Q: What chemical problem does this site pose for a binder?

A: It is a helical surface of a thiamine-binding protein from an Acidimicrobiia bacterium, where small hydrophobic patches lie among acidic and basic side chains. A binder has to cover the patches while accommodating both kinds of charge.

Q: The target sequence is: MGIVHIEFFVEPFSEGSPGPHVEAAIAAFEDLGIATDVGPFATTAAGEPERLAQAVAVMIRDATQAGATRIALRLERPGLEPPDAPARAGDE

The starting nanobody, numbered sequentially, is: EVQLLESGGGLVQPGGSLRLSCAASGRIKDILFMAWFRQAPGKERELVSEIRYSGRKNYADSVKGRFTISRDNSKNTLYLQMNSLKPEDTAVYYCNAFIFSDSVLADYWGQGTLVTVSS

The predicted pose of the binder on its target:
Amino acid sequence: MGIVHIEFFVEPFSEGSPGPHVEAAIAAFEDLGIATDVGPFATTAAGEPERLAQAVAVMIRDATQAGATRIALRLERPGLEPPDAPARAGDE
Amino acid sequence: EVQLLESGGGLVQPGGSLRLSCAASGRIKDILFMAWFRQAPGKERELVSEIRYSGRKNYADSVKGRFTISRDNSKNTLYLQMNSLKPEDTAVYYCNAFIFSDSVLADYWGQGTLVTVSS
């Protein structure tokens, strides 16, 4: 099984002042040894599918207990083109 | 099946000490965290202390400096060393763990062990 990428977003979100629910979501991944890259409104991480599933389960529990009202997430395998992706122009 | 078994409760005088143990058994792939909760009569259950997968520990304010949580990963066993016990520590103490077993990730709870602190 290959490496999977995850992007997640936790609400409510206040720029510059993340609440305990946002901190809990990030900590869920980092406590399991999964490094996160915290962006302006979403956080990304990568790992084996089973390990990410564990981290997501911890995130859901901890972030909701700490006040999250919405958690959005997206998982994808890197390097696969969508079936409809246009060909690159002019390079070849 | 995953089970949590607590031990070490009892009657102790104020200022005394007890050590609680919680052994996790069954098919366990990972323990994502373990914790102690307590419930006094007529009160809501409250978190006493937890230890996260990484080993990070958290304590309720009411027990900081008096209680120490630890674990032995080779035995899947959680401990709570309770020192300087006070009457307000009287409660049923519950072990809780968030465990990945085979294909299931779930909360598990022990049956509880009674701690009574009284003269």

How do they meet?

A: Binder L32, F98 and L105 cover the patch around target A57 and V58. Binder K29, D30, R52, R56 and D107 form salt bridges with target E50, R51, D62, D31 and R61, respectively. All structures and binding changes here are computed, not measured. Every swap is in the binder, and each candidate is compared with the reference, the best design so far.

Q: If D30N, R52Y and F98M are made, is binding predicted to suffer?

A: Yes, badly. In the reference, CDR1's D30 pairs with target R51, CDR2's R52 pairs with target D62, and CDR3's F98 covers the hydrophobic patch. The candidate removes both charges and the ring, and has no reliable pose, so blame cannot be divided.

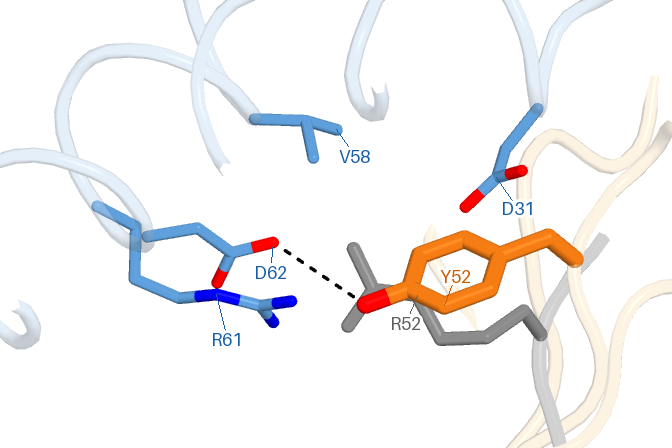
R52Y near target D31, V58, R61 and D62, with the old side chain gray, the new one orange and the target's residues blue. The close-ups each come from a single predicted structure, whose polar contacts are dashed; only those that persist from model to model count as bonds in the text.

Q: Which direction does predicted binding move with Y53F?

A: Upward. This CDR2 residue loses its hydroxyl and its hydrogen bond to target R51, but keeps its backbone bond to target D31 and its packing against target L32. A plain ring may be cheaper to bury beside that leucine. This becomes the reference.

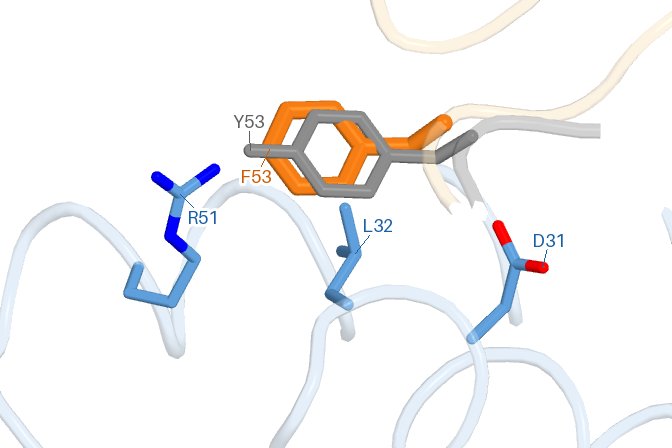
Y53F near target D31, L32 and R51.

Q: Is modelled binding impaired by F33V, R52Y and F98M?

A: Yes, severely. CDR1's F33 and CDR3's F98 both lie against target R61, so this takes two rings from that arginine while removing R52's salt bridge. No dependable pose remains to show which loss matters.

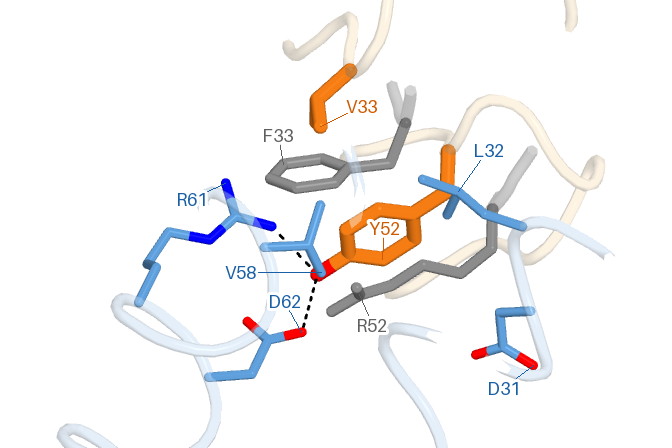
R52Y and F33V near target D31, V58, R61 and D62.

Q: How would you describe the predicted impact of D30N, F53H and A106G?

A: Negative, most likely. N30 keeps the hydrogen bond to target Q54, and CDR3 position 106 has no steady contact either way. H53 still touches target L32 but loses the backbone bond to target D31, while binder F98 loses contact with target R61. These losses could explain the decline, though no swap is isolated.

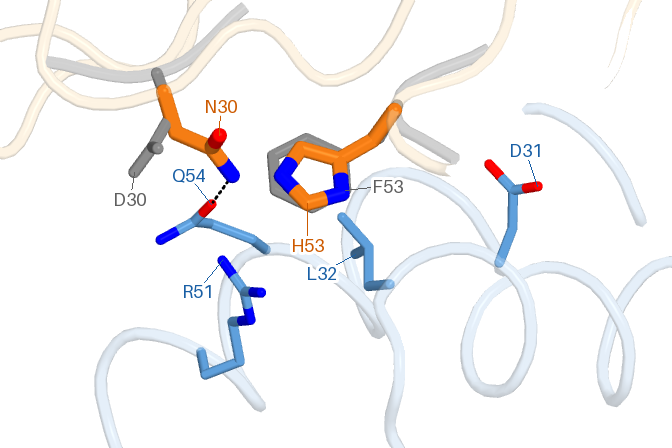
F53H and D30N near target D31, L32, R51 and Q54.

Q: Which direction does computed affinity move with R52Y alone?

A: Sharply downward, with no convincing pose. Arginine lies against target D31 and pairs with target D62, suiting those acidic neighbours. In this reference, a neutral ring apparently cannot make up for it.

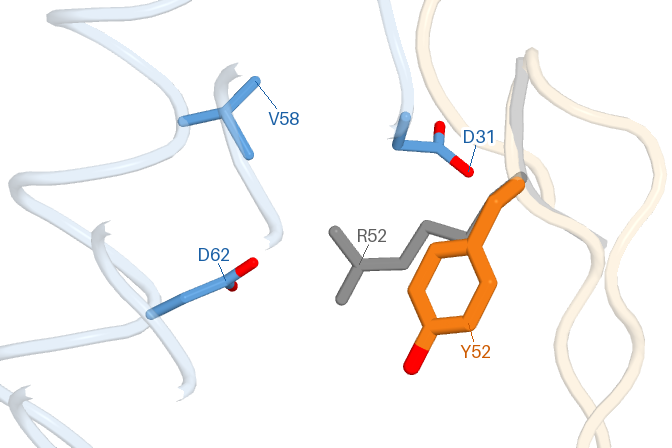
R52Y laid onto the earlier design's pose, near target D31, V58 and D62.

Q: Would F98M alone make the binder better?

A: Probably not; the prediction looks far worse, and the pose becomes uncertain. Phenylalanine spans target A57, V58 and R61. Methionine is hydrophobic too, but its flexible chain may cover them less firmly here.

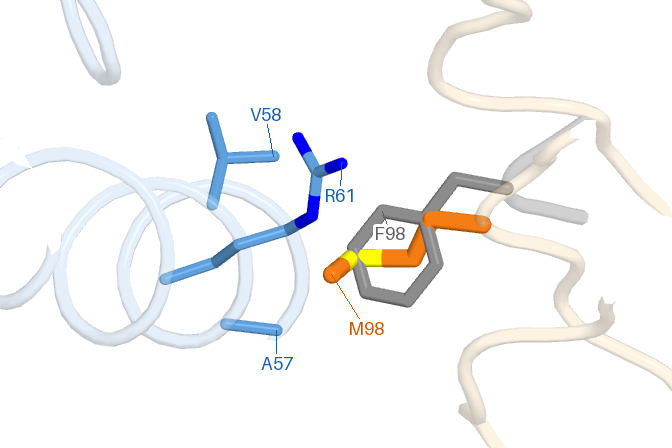
F98M near target A57, V58 and R61.

Q: If F53H is made by itself, is binding expected to suffer?

A: Yes, heavily, and no clear pose emerges. The smaller, more polar ring may be a poorer partner for target L32. The contacts do not explain why it fares worse alone than with D30N and A106G.

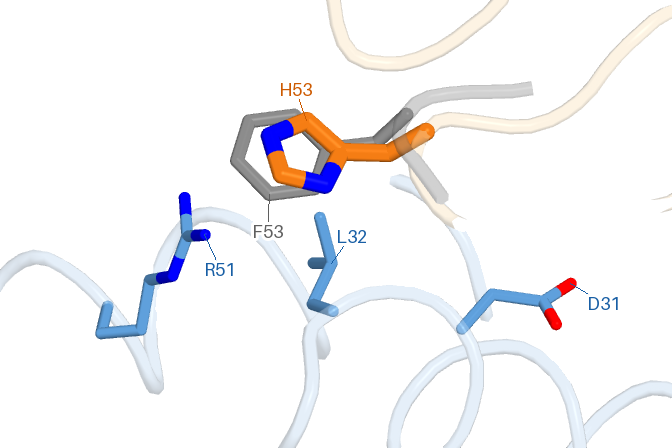
F53H near target D31, L32 and R51.

Q: Which direction does modelled binding move with D107W?

A: Steeply downward. A bulky ring replaces the CDR3 aspartate that pairs with target R61. With no trustworthy pose, the lost charge cannot be separated from a possible disturbance of the loop.

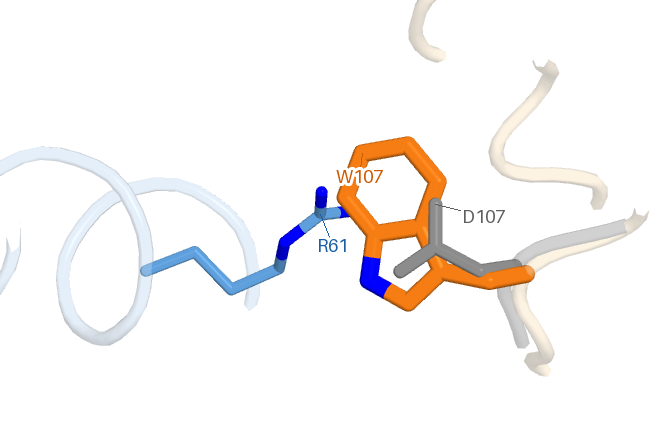
D107W laid onto the earlier design's pose, near target R61.

Q: Is predicted binding impaired by F33Y, R52N and F98W?

A: Yes, greatly. Both rings against target R61 grow, and the arginine that reaches target D62 becomes short and neutral. Crowding or lost pairing could be responsible, but the placement is too uncertain to say.

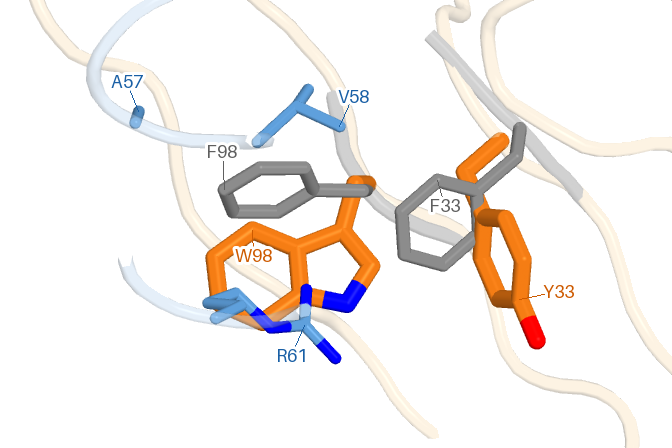
F98W and F33Y laid onto the earlier design's pose, near target A57, V58 and R61.

Q: How would you describe the computed impact of F53D?

A: Strongly negative, most likely, with no settled pose. Aspartate removes the ring from target L32 and puts a negative charge near target D31, plausibly a mismatch with both.

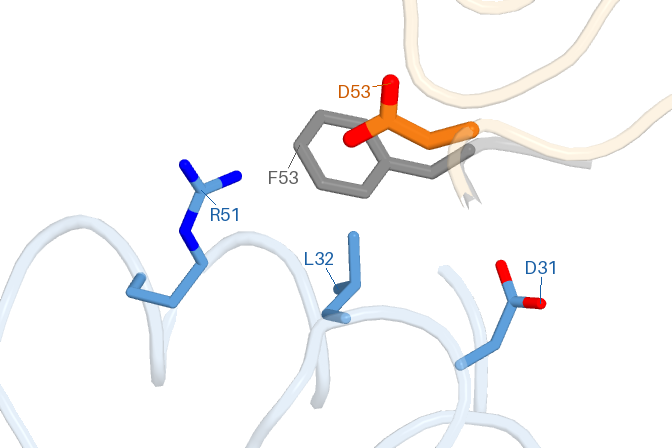
F53D laid onto the earlier design's pose, near target D31, L32 and R51.

Q: Which direction does predicted affinity move with F33V, R52Y and L105V?

A: Sharply upward. Y52 replaces the salt bridge to target D62 with a hydrogen bond and packs against target D31, V58 and D62. V33 still touches target R61, and CDR3's V105 still touches target A57. Target R61 now pairs with the binder's own E50, in CDR2, instead of binder D107.

Since R52Y alone is predicted to do harm, the smaller valines may allow a fit that suits tyrosine, though neither is isolated. All three swaps enter the reference.

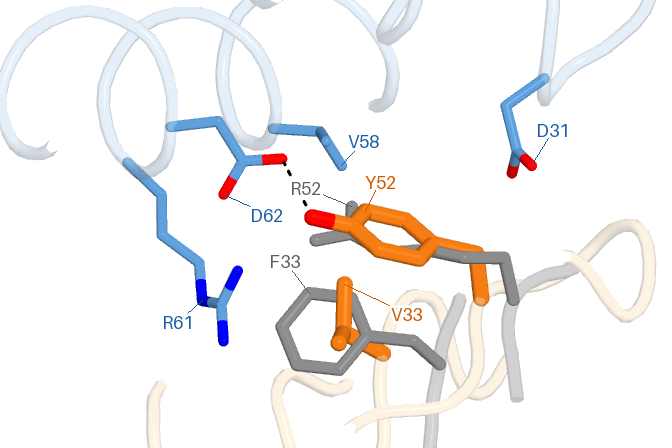
R52Y and F33V near target D31, V58, R61 and D62.

Q: Would D30N, F53Q and F98M make the binder better?

A: Probably not; predicted binding looks about unchanged. N30 gives up the salt bridge to target R51 but removes a like charge beside target E50. Q53 keeps touching target L32, and M98 keeps the phenylalanine's contacts. Binder residues 53 and 54 lose their backbone bonds to target D31, and K29 loses its salt bridge, while V105 gains contact with target Q54. Gains and losses may cancel, and the reference stays.

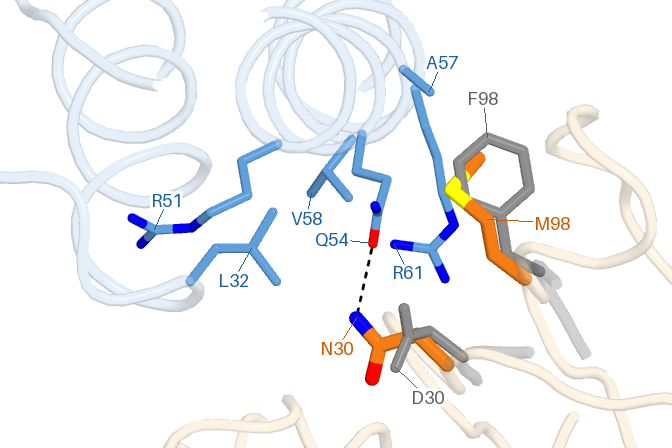
F98M and D30N near target L32, R51, Q54, A57, V58 and R61.

Q: If D30N, K57T and F98M are made, is modelled binding going to suffer?

A: Yes, badly, and the pose is unresolved. Binder K57, in CDR2, has no steady target contact. The other swaps are shared with the previous candidate, so their tolerance seems to depend on what accompanies them.

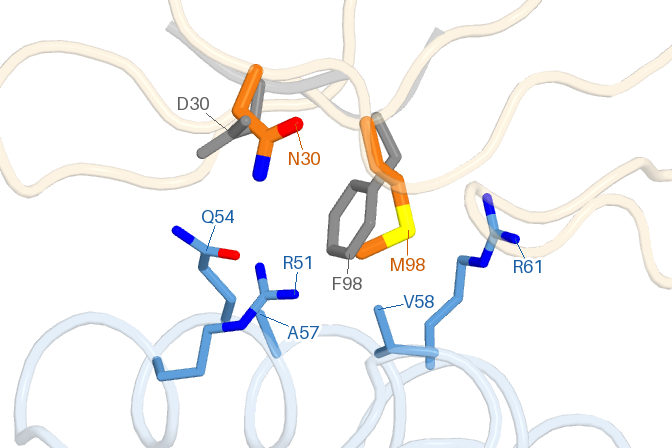
F98M and D30N near target R51, Q54, A57, V58 and R61.

Q: Which direction does computed binding move with F98M alone in this reference?

A: Far downward, without a reliable pose. The ring over target A57, V58 and R61 again seems hard to replace. The contacts leave unexplained why methionine is tolerated alongside D30N and F53Q.

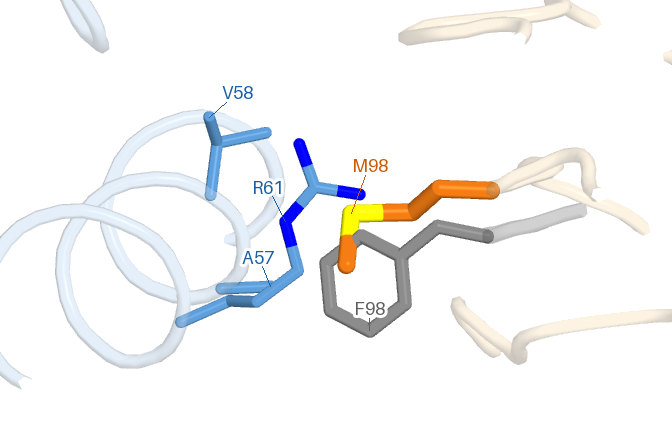
F98M near target A57, V58 and R61.

Q: Is predicted binding impaired by V33P, F100L and V105T?

A: Yes, severely, and no firm placement results. Proline constrains the backbone beside target R61, leucine removes a CDR3 ring lying against target E50 and Q54, and threonine brings a hydroxyl to target A57. Any could contribute.

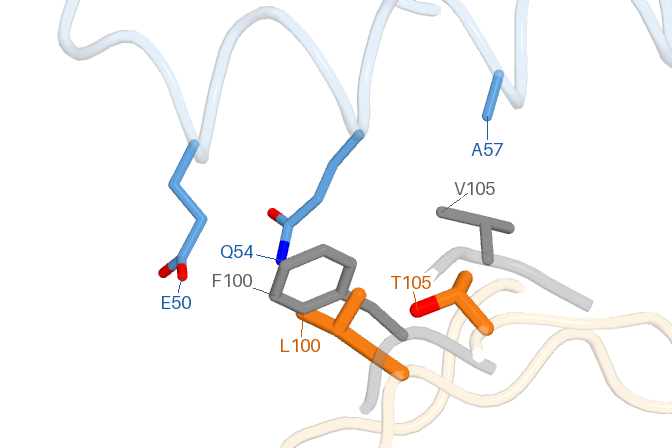
F100L and V105T laid onto the earlier design's pose, near target E50, Q54 and A57.

Q: How would you describe the expected impact of D107E?

A: Very negative, most likely, with the pose in doubt. D107 has no steady target contact in this reference, and glutamate keeps the charge, so the contacts offer no explanation. The position may help shape CDR3.

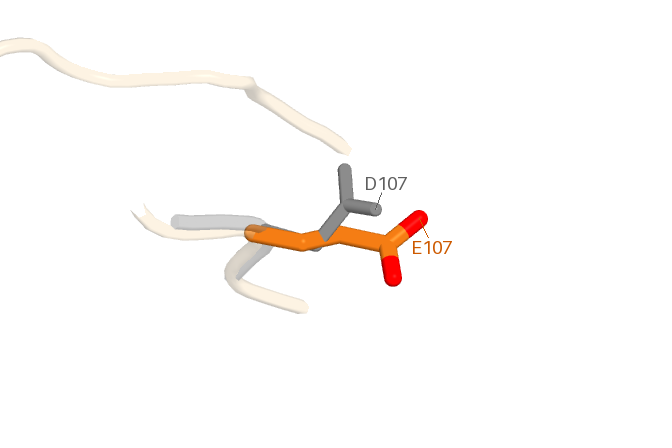
D107E laid onto the earlier design's pose, with no target residue close enough to draw.

Q: Which direction does modelled affinity move with L32Y, V33I and F98D?

A: Steeply downward, with no credible pose. Binder L32, in CDR1, fits against target Q54 and V58. It and its neighbour both grow, while aspartate brings charge to the hydrophobic patch. Crowding and a buried charge are both plausible costs.

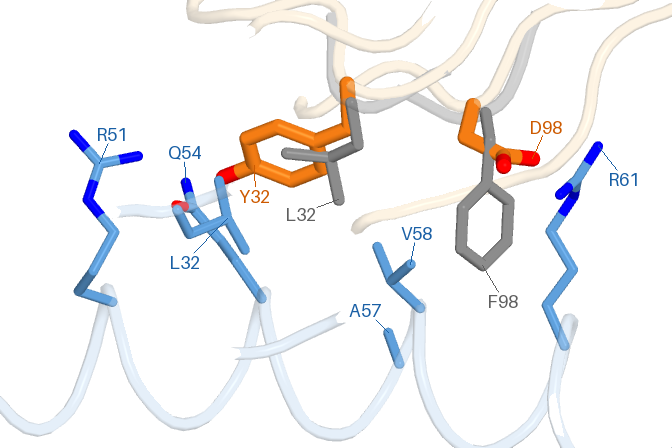
F98D and L32Y laid onto the earlier design's pose, near target Q54, A57, V58 and R61.

Q: Would F100R make the binder better?

A: Probably not; the prediction looks much worse. Arginine could in principle pair with target E50, but no dependable pose appears. The phenylalanine's flat packing against target E50 and Q54 may matter more than an opposite charge.

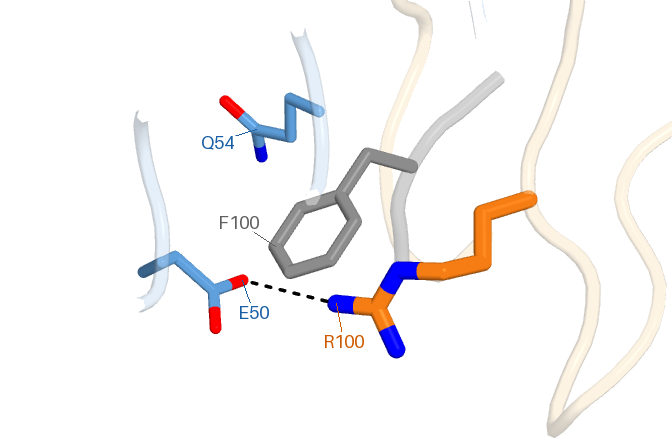
F100R near target E50 and Q54.

Q: If F53S, F98Y and F100Y are made, is binding predicted to suffer?

A: Yes, greatly, and the placement is uncertain. Serine removes most of the side chain covering target L32, while both CDR3 rings gain hydroxyls that may be costly to bury. Their separate effects are unknown.

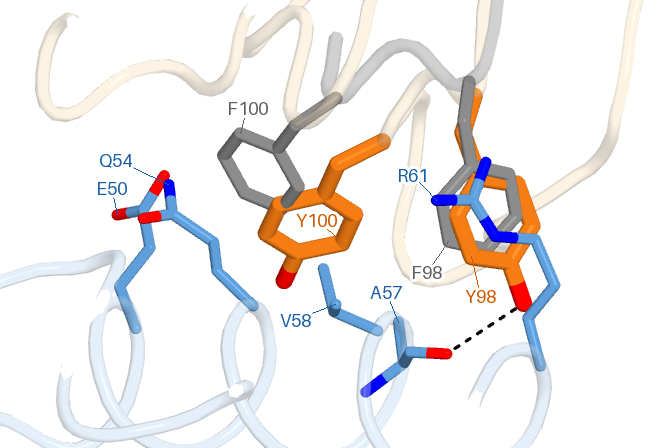
F98Y and F100Y near target E50, Q54, A57, V58 and R61.

Q: Which design comes out best overall?

A: The one carrying F33V, R52Y, Y53F and L105V. It is predicted to bind far better than the start, with moderate confidence in its interface.

Its sequence is: EVQLLESGGGLVQPGGSLRLSCAASGRIKDILVMAWFRQAPGKERELVSEIYFSGRKNYADSVKGRFTISRDNSKNTLYLQMNSLKPEDTAVYYCNAFIFSDSVVADYWGQGTLVTVSS

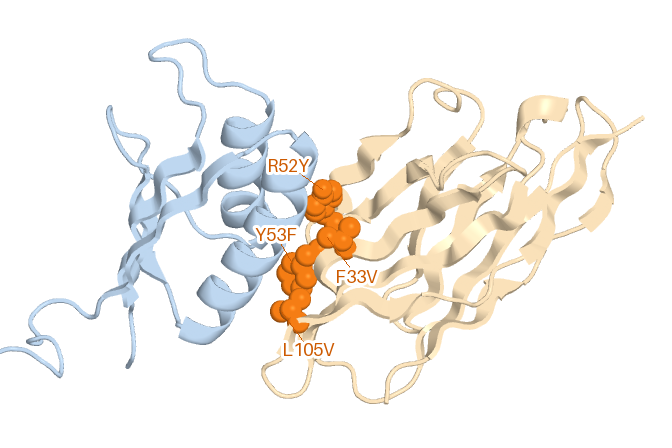
The whole final complex, with the target pale blue, the binder pale orange and the side chains that differ from the start as orange spheres.

Q: What does this target want from a binder?

A: The predictions favor hydrophobic cover ringed by polar partners. Binder F98, L32 and V105 cover the patch around target A57 and V58, F53 meets target L32, and F100 lies against target E50 and Q54. Tyrosine at binder position 52 reaches target V58 and D62, but is favored only in the design with valines at 33 and 105.

Around them, binder S54 and R56 engage target D31, while binder K29, D30 and E50 pair with target E50, R51 and R61, respectively.

The predictions argue against histidine or aspartate at binder position 53, methionine alone at 98, arginine at 100, and tryptophan or glutamate at 107. They favor judging swaps in combination, since the same side chain can fare very differently when other positions change.